# Reading a Nitroreductase Surface: A Minibinder Case Study

A tryptophan is the most distinctive feature of this site. It sits beside a glycine on a loop, with two phenylalanines and an arginine on a neighbouring loop. The target is a nitroreductase family protein from Clostridia, and the binder is a 73-residue minibinder. Nothing here was measured: the structures are models, and each verdict on binding rests on a computed estimate of the interface.

Target sequence: MNFLELAKARYSVRSFKKDDIEESKLNDILEAGRVAPSACNKQPQKIFVVKSEEARAKLASVCRFTFDAPVVLVVCYDKERSWQNDLMPGYNSGETDAAIVCTHMMLEAWEQGIASCWVGWFNADEIAKALSLPENLCVCSLLPIGYATDDAAPTKLHTRIREFDDTIAFM

Starting design: GEEEMSQTEFYNYAEDLFEKYGNVEEILESGEIAALKVIKEDGKLVYIPTKDPDASEEDKETLIDSLLSVHNF

Folding the sequences together gives this model.
């Protein structure tokens, strides 16, 4: 599968089998995140791999959208490490860097046959407190991952793409 | 009877509701759906929406949680 085909095929899965993810596949997913680009190569991301029943229960207590996935990747950035653009006072690249890392992991997971859903509806402070995360880390996304149940299918919004000219302009 | 839906069918329906009404509050005020029961049948999730205003608080909460899950990427 070439990359464009992969990018078109990936869709959000909200129902996971209880099967564990093979360690080699999980390591490849995490490696895709490690090699992702970041502003000035600051690499401000921190990924917590939530797999134990205890940690998953703590996470589920503060986020309704883990979908009982066997693994949840908690994607953070370190606000003390992220790049700041001197030309735009107040700009911090950390959320952008974390989103790039999460995108790389999401797409590598799909390439390996591992489904996911990128979760953004949570209270970041509650996640950090529930998992006892360091105070300098900002939680940007959760990525539940696992094998999709047999009845999983993309919704109709998956293929609803705005027109080329709505999002692309040549200059 | 009770318009049973697969998970995919429910999320398609939820996406339509968000397009039409904008948010969960407006969806609930519309009266098109009041509650949701989710059961497992032969290893698959079956979604059973209802307009019944006497539905249990648990089924009303299940609806809200299920609609909110659409707000993820």
């Amino acid at each position: 599968m070439n990359f464009l085909e992969l990018a078109k095929a990936r869709y959000s899965v909200r129902s996971f089998k209880k099967d564990d993810i093979e360690e080699s596949k999980l390591n490849d997913i995490l490696e895709a995140g490690r090699v992702a680009p970041s502003a000035c190569n600051k690499q401000p991301q921190k990924i917590f791999v939530v797999k134990s029943e205890e940690a998953r229960a703590k996470l589920a207590s503060v986020c309704r959208f883990t979908f009982d996935a066997p693994v949840v990747l908690v994607v953070c950035y370190d606000k003390e490490r992220s790049w700041q653009n001197d030309l735009m006072p107040g700009y911090n690249s950390g959320e952008t860097d974390a989103a790039i890392v999460c995108t790389h992991m999401m797409l590598e997971a799909w390439e390996q046959g591992i489904a996911s859903c990128w979760v953004g509806w949570f209270n970041a402070d509650e996640i950090a407190k529930a998992l006892s995360l360091p105070e300098n880390l900002c939680v940007c996304s959760l990525l539940p991952i696992g094998y999709a149940t047999d009845d999983a299918a993309p919704t109709k919004l998956h293929t609803r793409i705005r027109e080329f000219d709505d999002t692309i302009a040549f200059m | 009877g009770e318009e049973e839906m697969s998970q995919t069918e429910f999320y398609n329906y939820a996406e339509d509701l968000f397009e039409k009404y904008g948010n969960v509050e407006e969806i609930l005020e519309s009266g098109e759906i009041a509650a949701l029961k989710v059961i497992k049948e032969d290893g698959k999730l079956v979604y059973i929406p209802t307009k019944d205003p006497d539905a249990s608080e648990e089924d009303k909460e299940t609806l809200i949680d299920s609609l909110l899950s659409v707000h993820n990427f």

The tryptophan is Trp121, the phenylalanines are Phe65 and Phe67, and the arginine is Arg64. In the starting design, the binder's helix 3 covered this region, with Leu68 on Trp121, Ser69 on both phenylalanines, and Glu61 and Asp65 in salt bridges with Arg64. Helix 1 ran along a second patch, from the target's Arg14 to Thr155, Lys156, Leu157 and Arg160. The binder's C-terminal Phe73 packed on the target's Trp118.

## 1. Glu15Asp

The first design carried one mutation in helix 1, Glu15Asp. It was predicted to be tolerated, ranking about level with the parent, which stayed unchanged. Glu15 had hydrogen-bonded to the target's Thr155 and the backbone of Leu157 while packing on both. Asp15, one carbon shorter, kept only the packing on Leu157. Those lost hydrogen bonds apparently mattered little to the prediction.

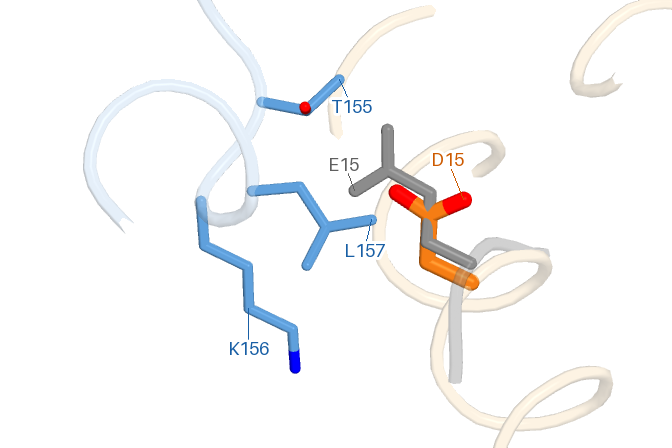
Close-up of Glu15Asp, with the old side chain in gray, the new one in orange, and the target's Thr155, Lys156 and Leu157 in blue. Only one of the repeated predictions is pictured each time, with dashes for its possible hydrogen bonds; only those that persist from model to model count as bonds in the text.

## 2. Glu15Tyr + Glu19Tyr

Two helix 1 glutamates became tyrosines in this design. The pair was predicted to be damaging, so the parent was kept. Glu15 had bonded to Thr155 and Leu157, and Glu19 had formed a salt bridge with the target's Arg160. The model found no reliable placement for the variant. A likely factor is that neutral tyrosine cannot replace the charge facing Arg160, though the two mutations were not separated.

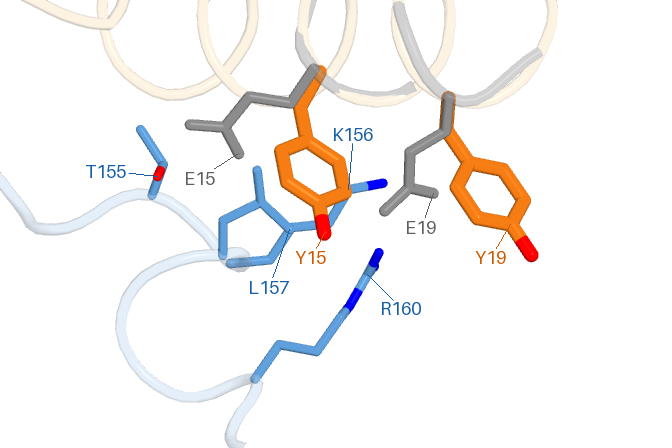
Close-up of Glu15Tyr and Glu19Tyr, laid onto the earlier design's pose, with the target's Thr155, Lys156, Leu157 and Arg160.

## 3. Ser66Ala + Phe73Tyr

This design combined Ser66Ala in helix 3 with Phe73Tyr at the C-terminus. Together they were predicted to be advantageous, and both entered the new parent. Residue 66 had no steady target contact before or after. Tyr73 kept everything Phe73 had: backbone hydrogen bonds to Ser12 and Trp118, and packing on Trp118. The contacts therefore do not explain the gain.

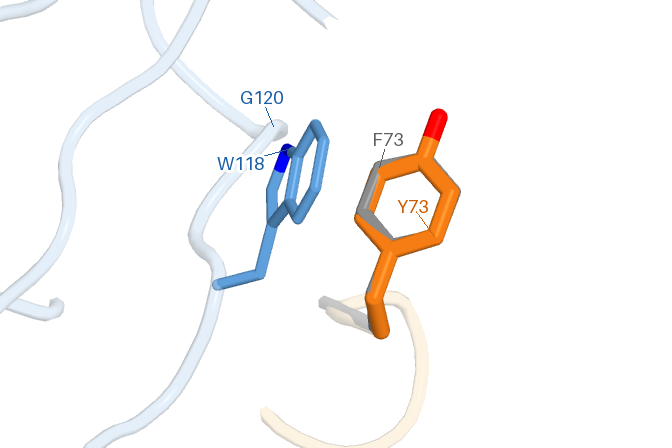
Close-up of Phe73Tyr with the target's Trp118 and Gly120.

## 4. Gln7Ser + Leu68Ile + Val70Ala

Here one mutation fell in helix 1 and two in helix 3. The trio was predicted to be advantageous, and all three were carried forward. Ser7 kept the hydrogen bond to the backbone of Arg14 but lost Gln7's packing there. Ile68 stayed on Trp121 but left Phe65, while residue 70 made only marginal contact with Arg14 throughout. Elsewhere, Tyr11 gained packing on Phe67 and Lys40 on Asp68, whereas His71 left Trp121. With gains and losses mixed, no single mutation can be credited.

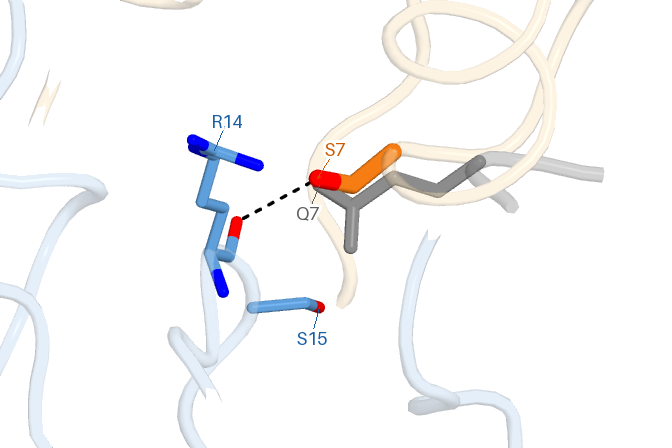
Close-up of Gln7Ser with the target's Arg14 and Ser15.

## 5. Tyr11Asn + Val38Met + Tyr73His

These mutations touched helix 1, strand 2 and the C-terminus. The combination was predicted to be severely damaging, and the parent stood. Tyr11 had packed on Arg14 and Phe67, Val38 on Phe65, and Tyr73 on Trp118. The variant could not be placed with confidence. Asparagine offers no aromatic surface to Phe67, which may have contributed, but the three effects cannot be untangled.

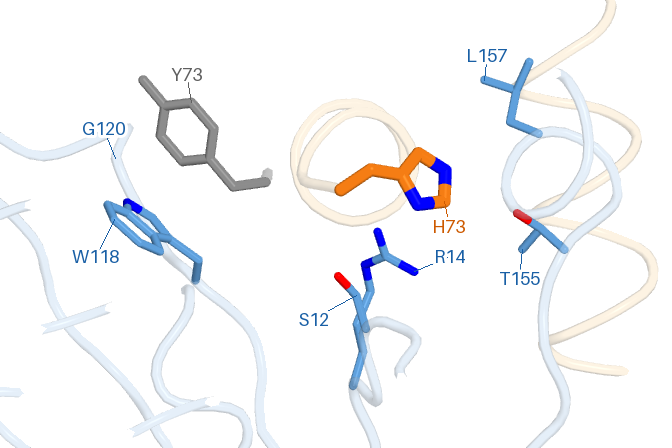
Close-up of Tyr73His with the target's Ser12, Arg14, Trp118, Gly120, Thr155 and Leu157.

## 6. Glu15Val + Ala66Val + Asn72Phe

This design put valine at positions 15 and 66 and phenylalanine at 72. It was predicted to be severely damaging and was not adopted. In the parent, Glu15 hydrogen-bonded around Thr155 to Leu157, the small Ala66 packed on Phe65, and Asn72 lay against Cys117, Trp118 and Val119. No trustworthy arrangement emerged for the variant. Added bulk at 66 and 72, where the parent already fitted closely, is one plausible cause.

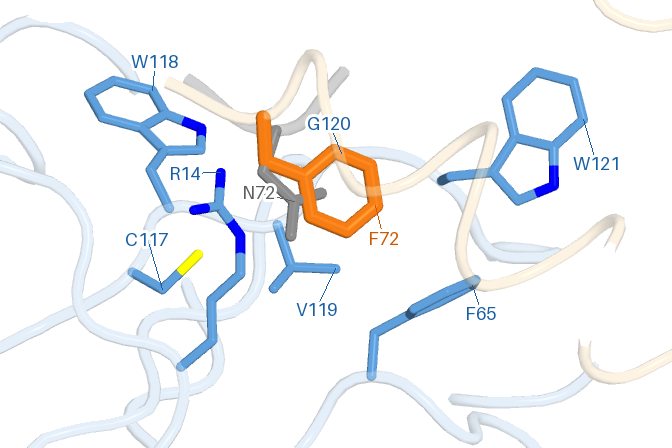
Close-up of Asn72Phe with the target's Arg14, Phe65, Cys117, Trp118, Val119, Gly120 and Trp121.

## 7. Tyr11Asp + Leu45Arg

Two residues resting on Phe67 became charged: Tyr11 in helix 1 and Leu45 in strand 3. The result was predicted to be severely damaging, leaving the parent in place. Tyr11 had also packed on Arg14. The modelled interface was no longer dependable, probably because charged groups are poor partners for a phenylalanine ring that had been covered by aromatic and aliphatic side chains.

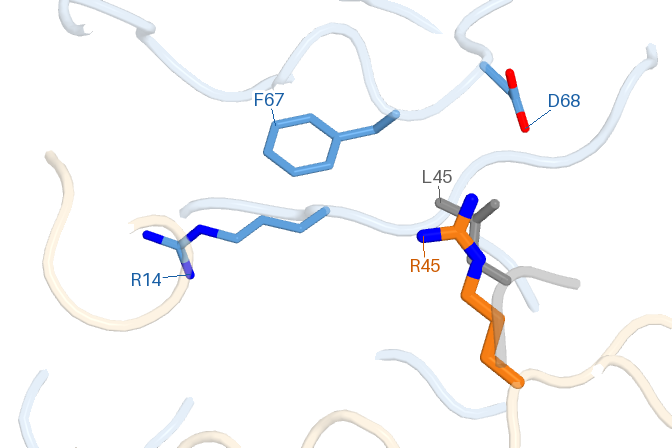
Close-up of Leu45Arg with the target's Arg14, Phe67 and Asp68.

## 8. Thr8Ile + Leu45Tyr

This design changed Thr8 in helix 1 to isoleucine and Leu45 to tyrosine. It was predicted to be damaging, so neither mutation was kept. Thr8 had hydrogen-bonded to the backbone of Asp151 and Ala153, which isoleucine's hydrocarbon side chain cannot do. Leu45 had packed on Phe67. The new complex had no reliable pose, and either change could be responsible.

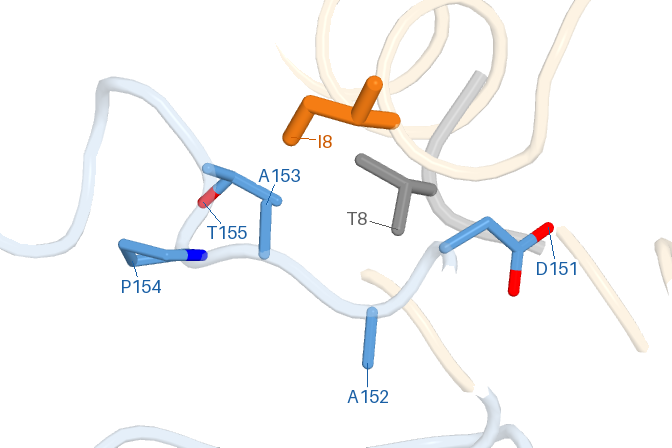
Close-up of Thr8Ile with the target's Asp151, Ala152, Ala153, Pro154 and Thr155.

## 9. Tyr11Gly + Asn12Val + Ser69Tyr

Neighbouring helix 1 residues became glycine and valine, and Ser69 in helix 3 became tyrosine. The set was predicted to be severely damaging and was dropped. Tyr11 had covered Arg14 and Phe67, Asn12 had bonded to the backbone of Lys156, and Ser69 had packed on Phe65. The model gave no confident placement. Glycine has no side chain with which to cover Phe67, a probable part of the problem.

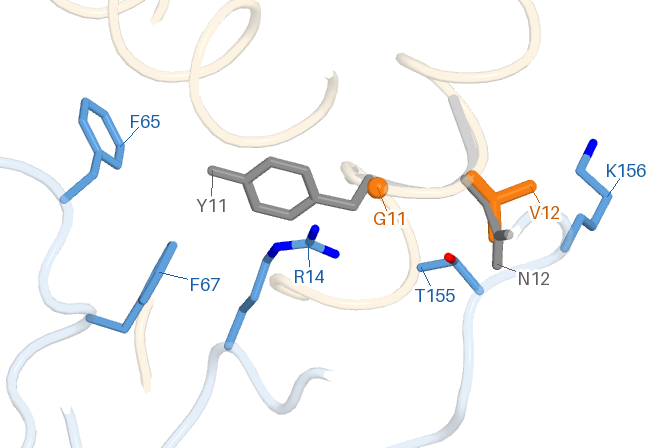
Close-up of Tyr11Gly and Asn12Val, laid onto the earlier design's pose, with the target's Arg14, Phe65, Phe67, Thr155 and Lys156.

## 10. Tyr11Phe + Glu19Asp

Both mutations lay in helix 1, and both were conservative. They were predicted to be advantageous together and joined the parent. Phe11 still packed on Arg14 and Phe67, and Asp19 still formed the salt bridge with Arg160. Elsewhere, Asp65 gained a hydrogen bond to Trp121, while Lys44 lost a salt bridge with Asp150. The design plausibly did well because aromaticity at 11 and negative charge at 19 were both preserved.

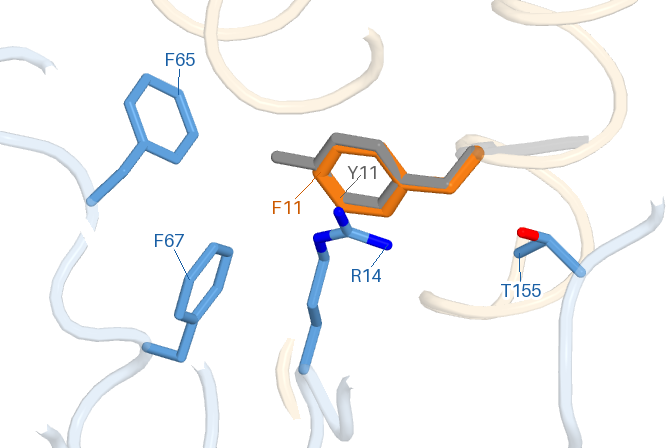
Close-up of Tyr11Phe with the target's Arg14, Phe65, Phe67 and Thr155.

## 11. Lys40Met + Asn72Gln

Lys40 in strand 2 became methionine, and Asn72 in helix 3 became glutamine. The pair was predicted to be advantageous, and both were retained. Met40 still packed on Asp68 but gave up Lys40's salt bridge with it. Asn72 had made only marginal contact with Trp121 in this parent. Gln72 packed on Val119, Gly120 and Trp121 and hydrogen-bonded to the backbone of Gly120. The longer amide side chain may account for that added contact.

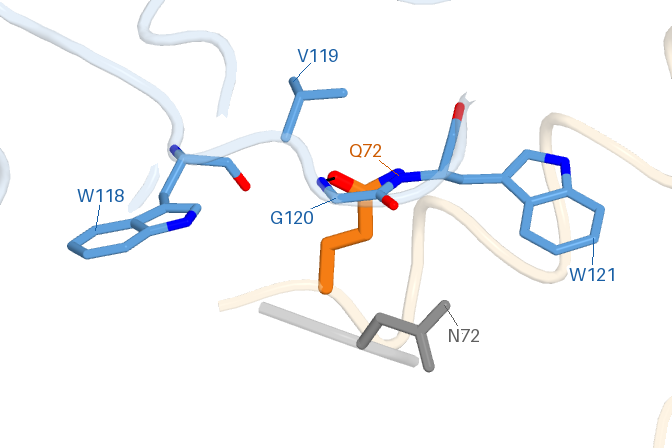
Close-up of Asn72Gln with the target's Trp118, Val119, Gly120 and Trp121.

## 12. Asn12Ser

This design carried a single helix 1 mutation, Asn12Ser. It was predicted to be advantageous, and Ser12 entered the parent. Asn12 had packed on Thr155 and Lys156 and bonded to the latter's backbone; Ser12 had no steady contact. Meanwhile Ser6 gained a hydrogen bond to Asp151 and Asp19 a salt bridge with Lys156, but Glu15 lost bonds to Thr155 and Lys156. The gain belongs to this mutation, yet the contacts do not clearly explain it.

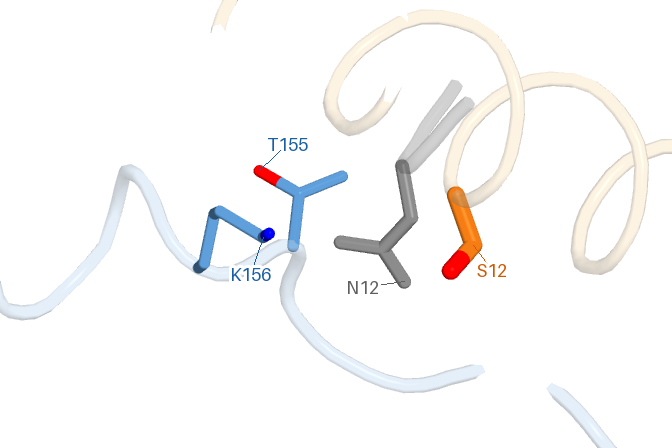
Close-up of Asn12Ser with the target's Thr155 and Lys156.

## 13. Leu45Tyr + Ala66Leu

Leu45Tyr returned, this time with Ala66Leu in helix 3. The combination was predicted to be severely damaging, and the parent was unchanged. Leu45 had packed on Phe67 and Asp68, and Ala66 on Phe65. Once again the variant lacked a dependable pose. Both replacements are larger, so crowding against the phenylalanines is a reasonable suspicion.

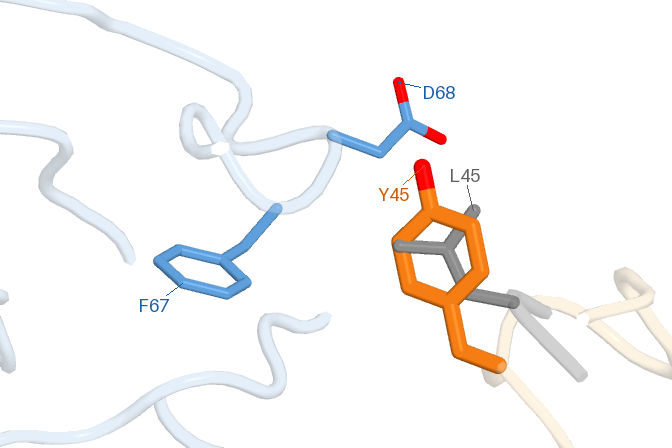
Close-up of Leu45Tyr with the target's Phe67 and Asp68.

## 14. Thr50Ser

The only mutation was Thr50Ser in strand 3. It was predicted to be tolerated, with no meaningful difference from the parent, which was kept. Neither side chain made steady contact with the target, which fits the neutral result.

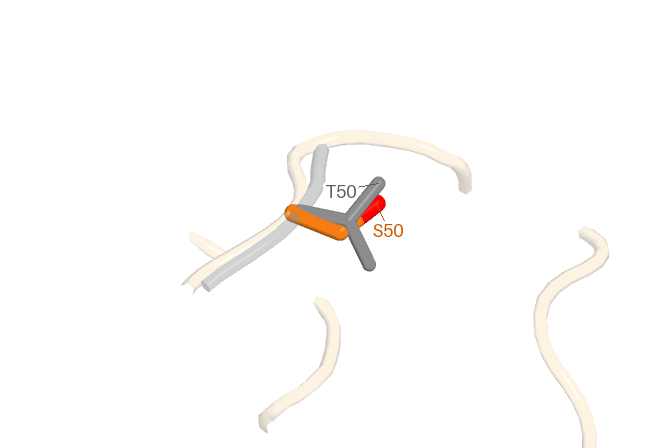
Close-up of Thr50Ser, with no target residue close enough to be drawn.

## 15. Thr62Ser + Asp65Glu + Gln72Asn

All three mutations lay in helix 3. Together they were predicted to be severely damaging, and none was kept. Ser62 lost Thr62's hydrogen bond to Arg64 and nearly all its packing on Phe65. Glu65 kept the salt bridge with Arg64 but not the hydrogen bond to Trp121. Asn72 lost Gln72's bonds to the backbone of Gly120 and Trp121. Small changes in side-chain size seem to have loosened this face, though the shares are unknown.

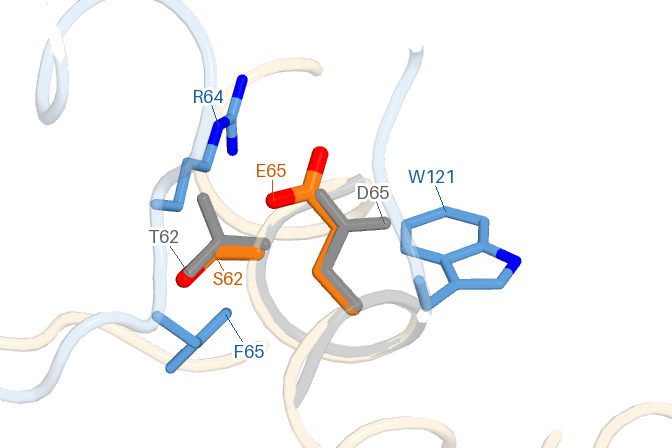
Close-up of Asp65Glu and Thr62Ser with the target's Arg64, Phe65 and Trp121.

## 16. Glu15Leu + Met40Lys + Pro49Val

This design placed leucine at 15 in helix 1, restored lysine at 40 in strand 2, and put valine at 49 in strand 3. It was predicted to be advantageous, and all three became part of the parent. Leu15 packed on Thr155, Lys156 and Leu157, where Glu15 had touched only the first and last. Lys40 regained its salt bridge with Asp68, and residue 49 had no steady contact either way. Nonpolar packing at 15 and opposite charge at 40 both suit their surroundings, but their contributions were not isolated.

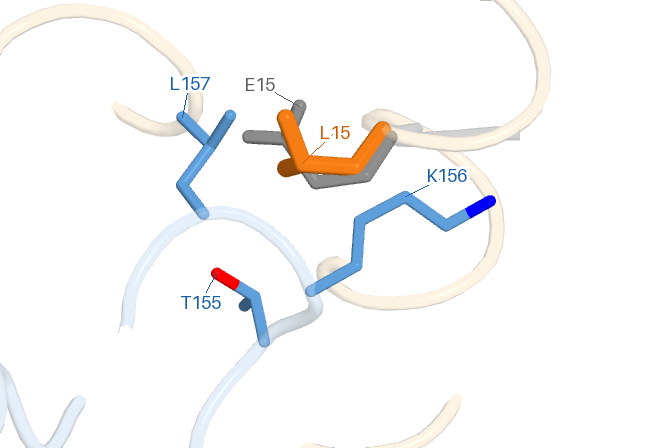
Close-up of Glu15Leu with the target's Thr155, Lys156 and Leu157.

This last design was the best overall, with a large predicted advantage over the starting design.

Final design: GEEEMSSTEFFSYALDLFDKYGNVEEILESGEIAALKVIKEDGKLVYIVTKDPDASEEDKETLIDALISAHQY

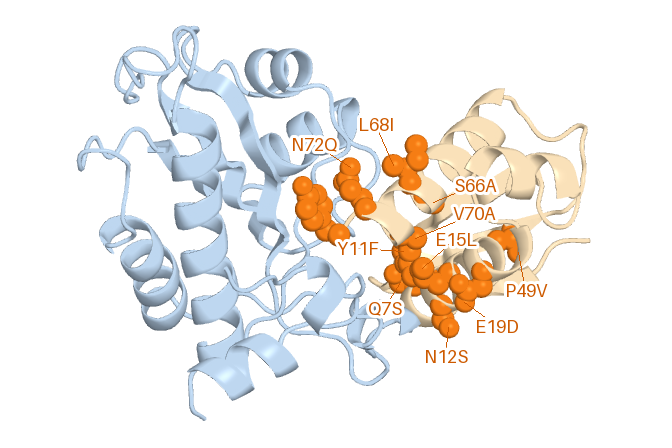
The whole final complex, with the target in pale blue, the binder in pale orange, and side chains that differ from the start as orange spheres.

## What this target wants from a binder

The predictions favor a binder that covers Phe65 and Phe67 with well-fitted, mostly nonpolar side chains. Position 11 is best kept aromatic: phenylalanine was part of a gain, while asparagine, aspartate and glycine each appeared in severe losses. Leucine at 45 is the safer choice, since arginine and tyrosine there always accompanied losses. Position 66 seems to need something small, as alanine did well and valine and leucine did not, though always in company.

Around Arg64 and Trp121, the final design relied on Asp65, Thr62 and Gln72. Changing all three slightly was costly, so their sizes deserve respect, even if the critical one is unknown. Along helix 1, an acid at 19 suits Arg160 and Lys156, and Thr8 offers polar contact near Asp151. Position 15 is more permissive: aspartate was tolerated, and leucine came with a gain. Serine at 12 is the one gain credited to a single mutation. Position 40 remains open, because both methionine and lysine arrived with improvements.

What to avoid, on this evidence, is charge against Phe67, extra bulk near the phenylalanines, and loss of the acid facing Arg160. Most of these lessons come from combined mutations, and all of them await experiment.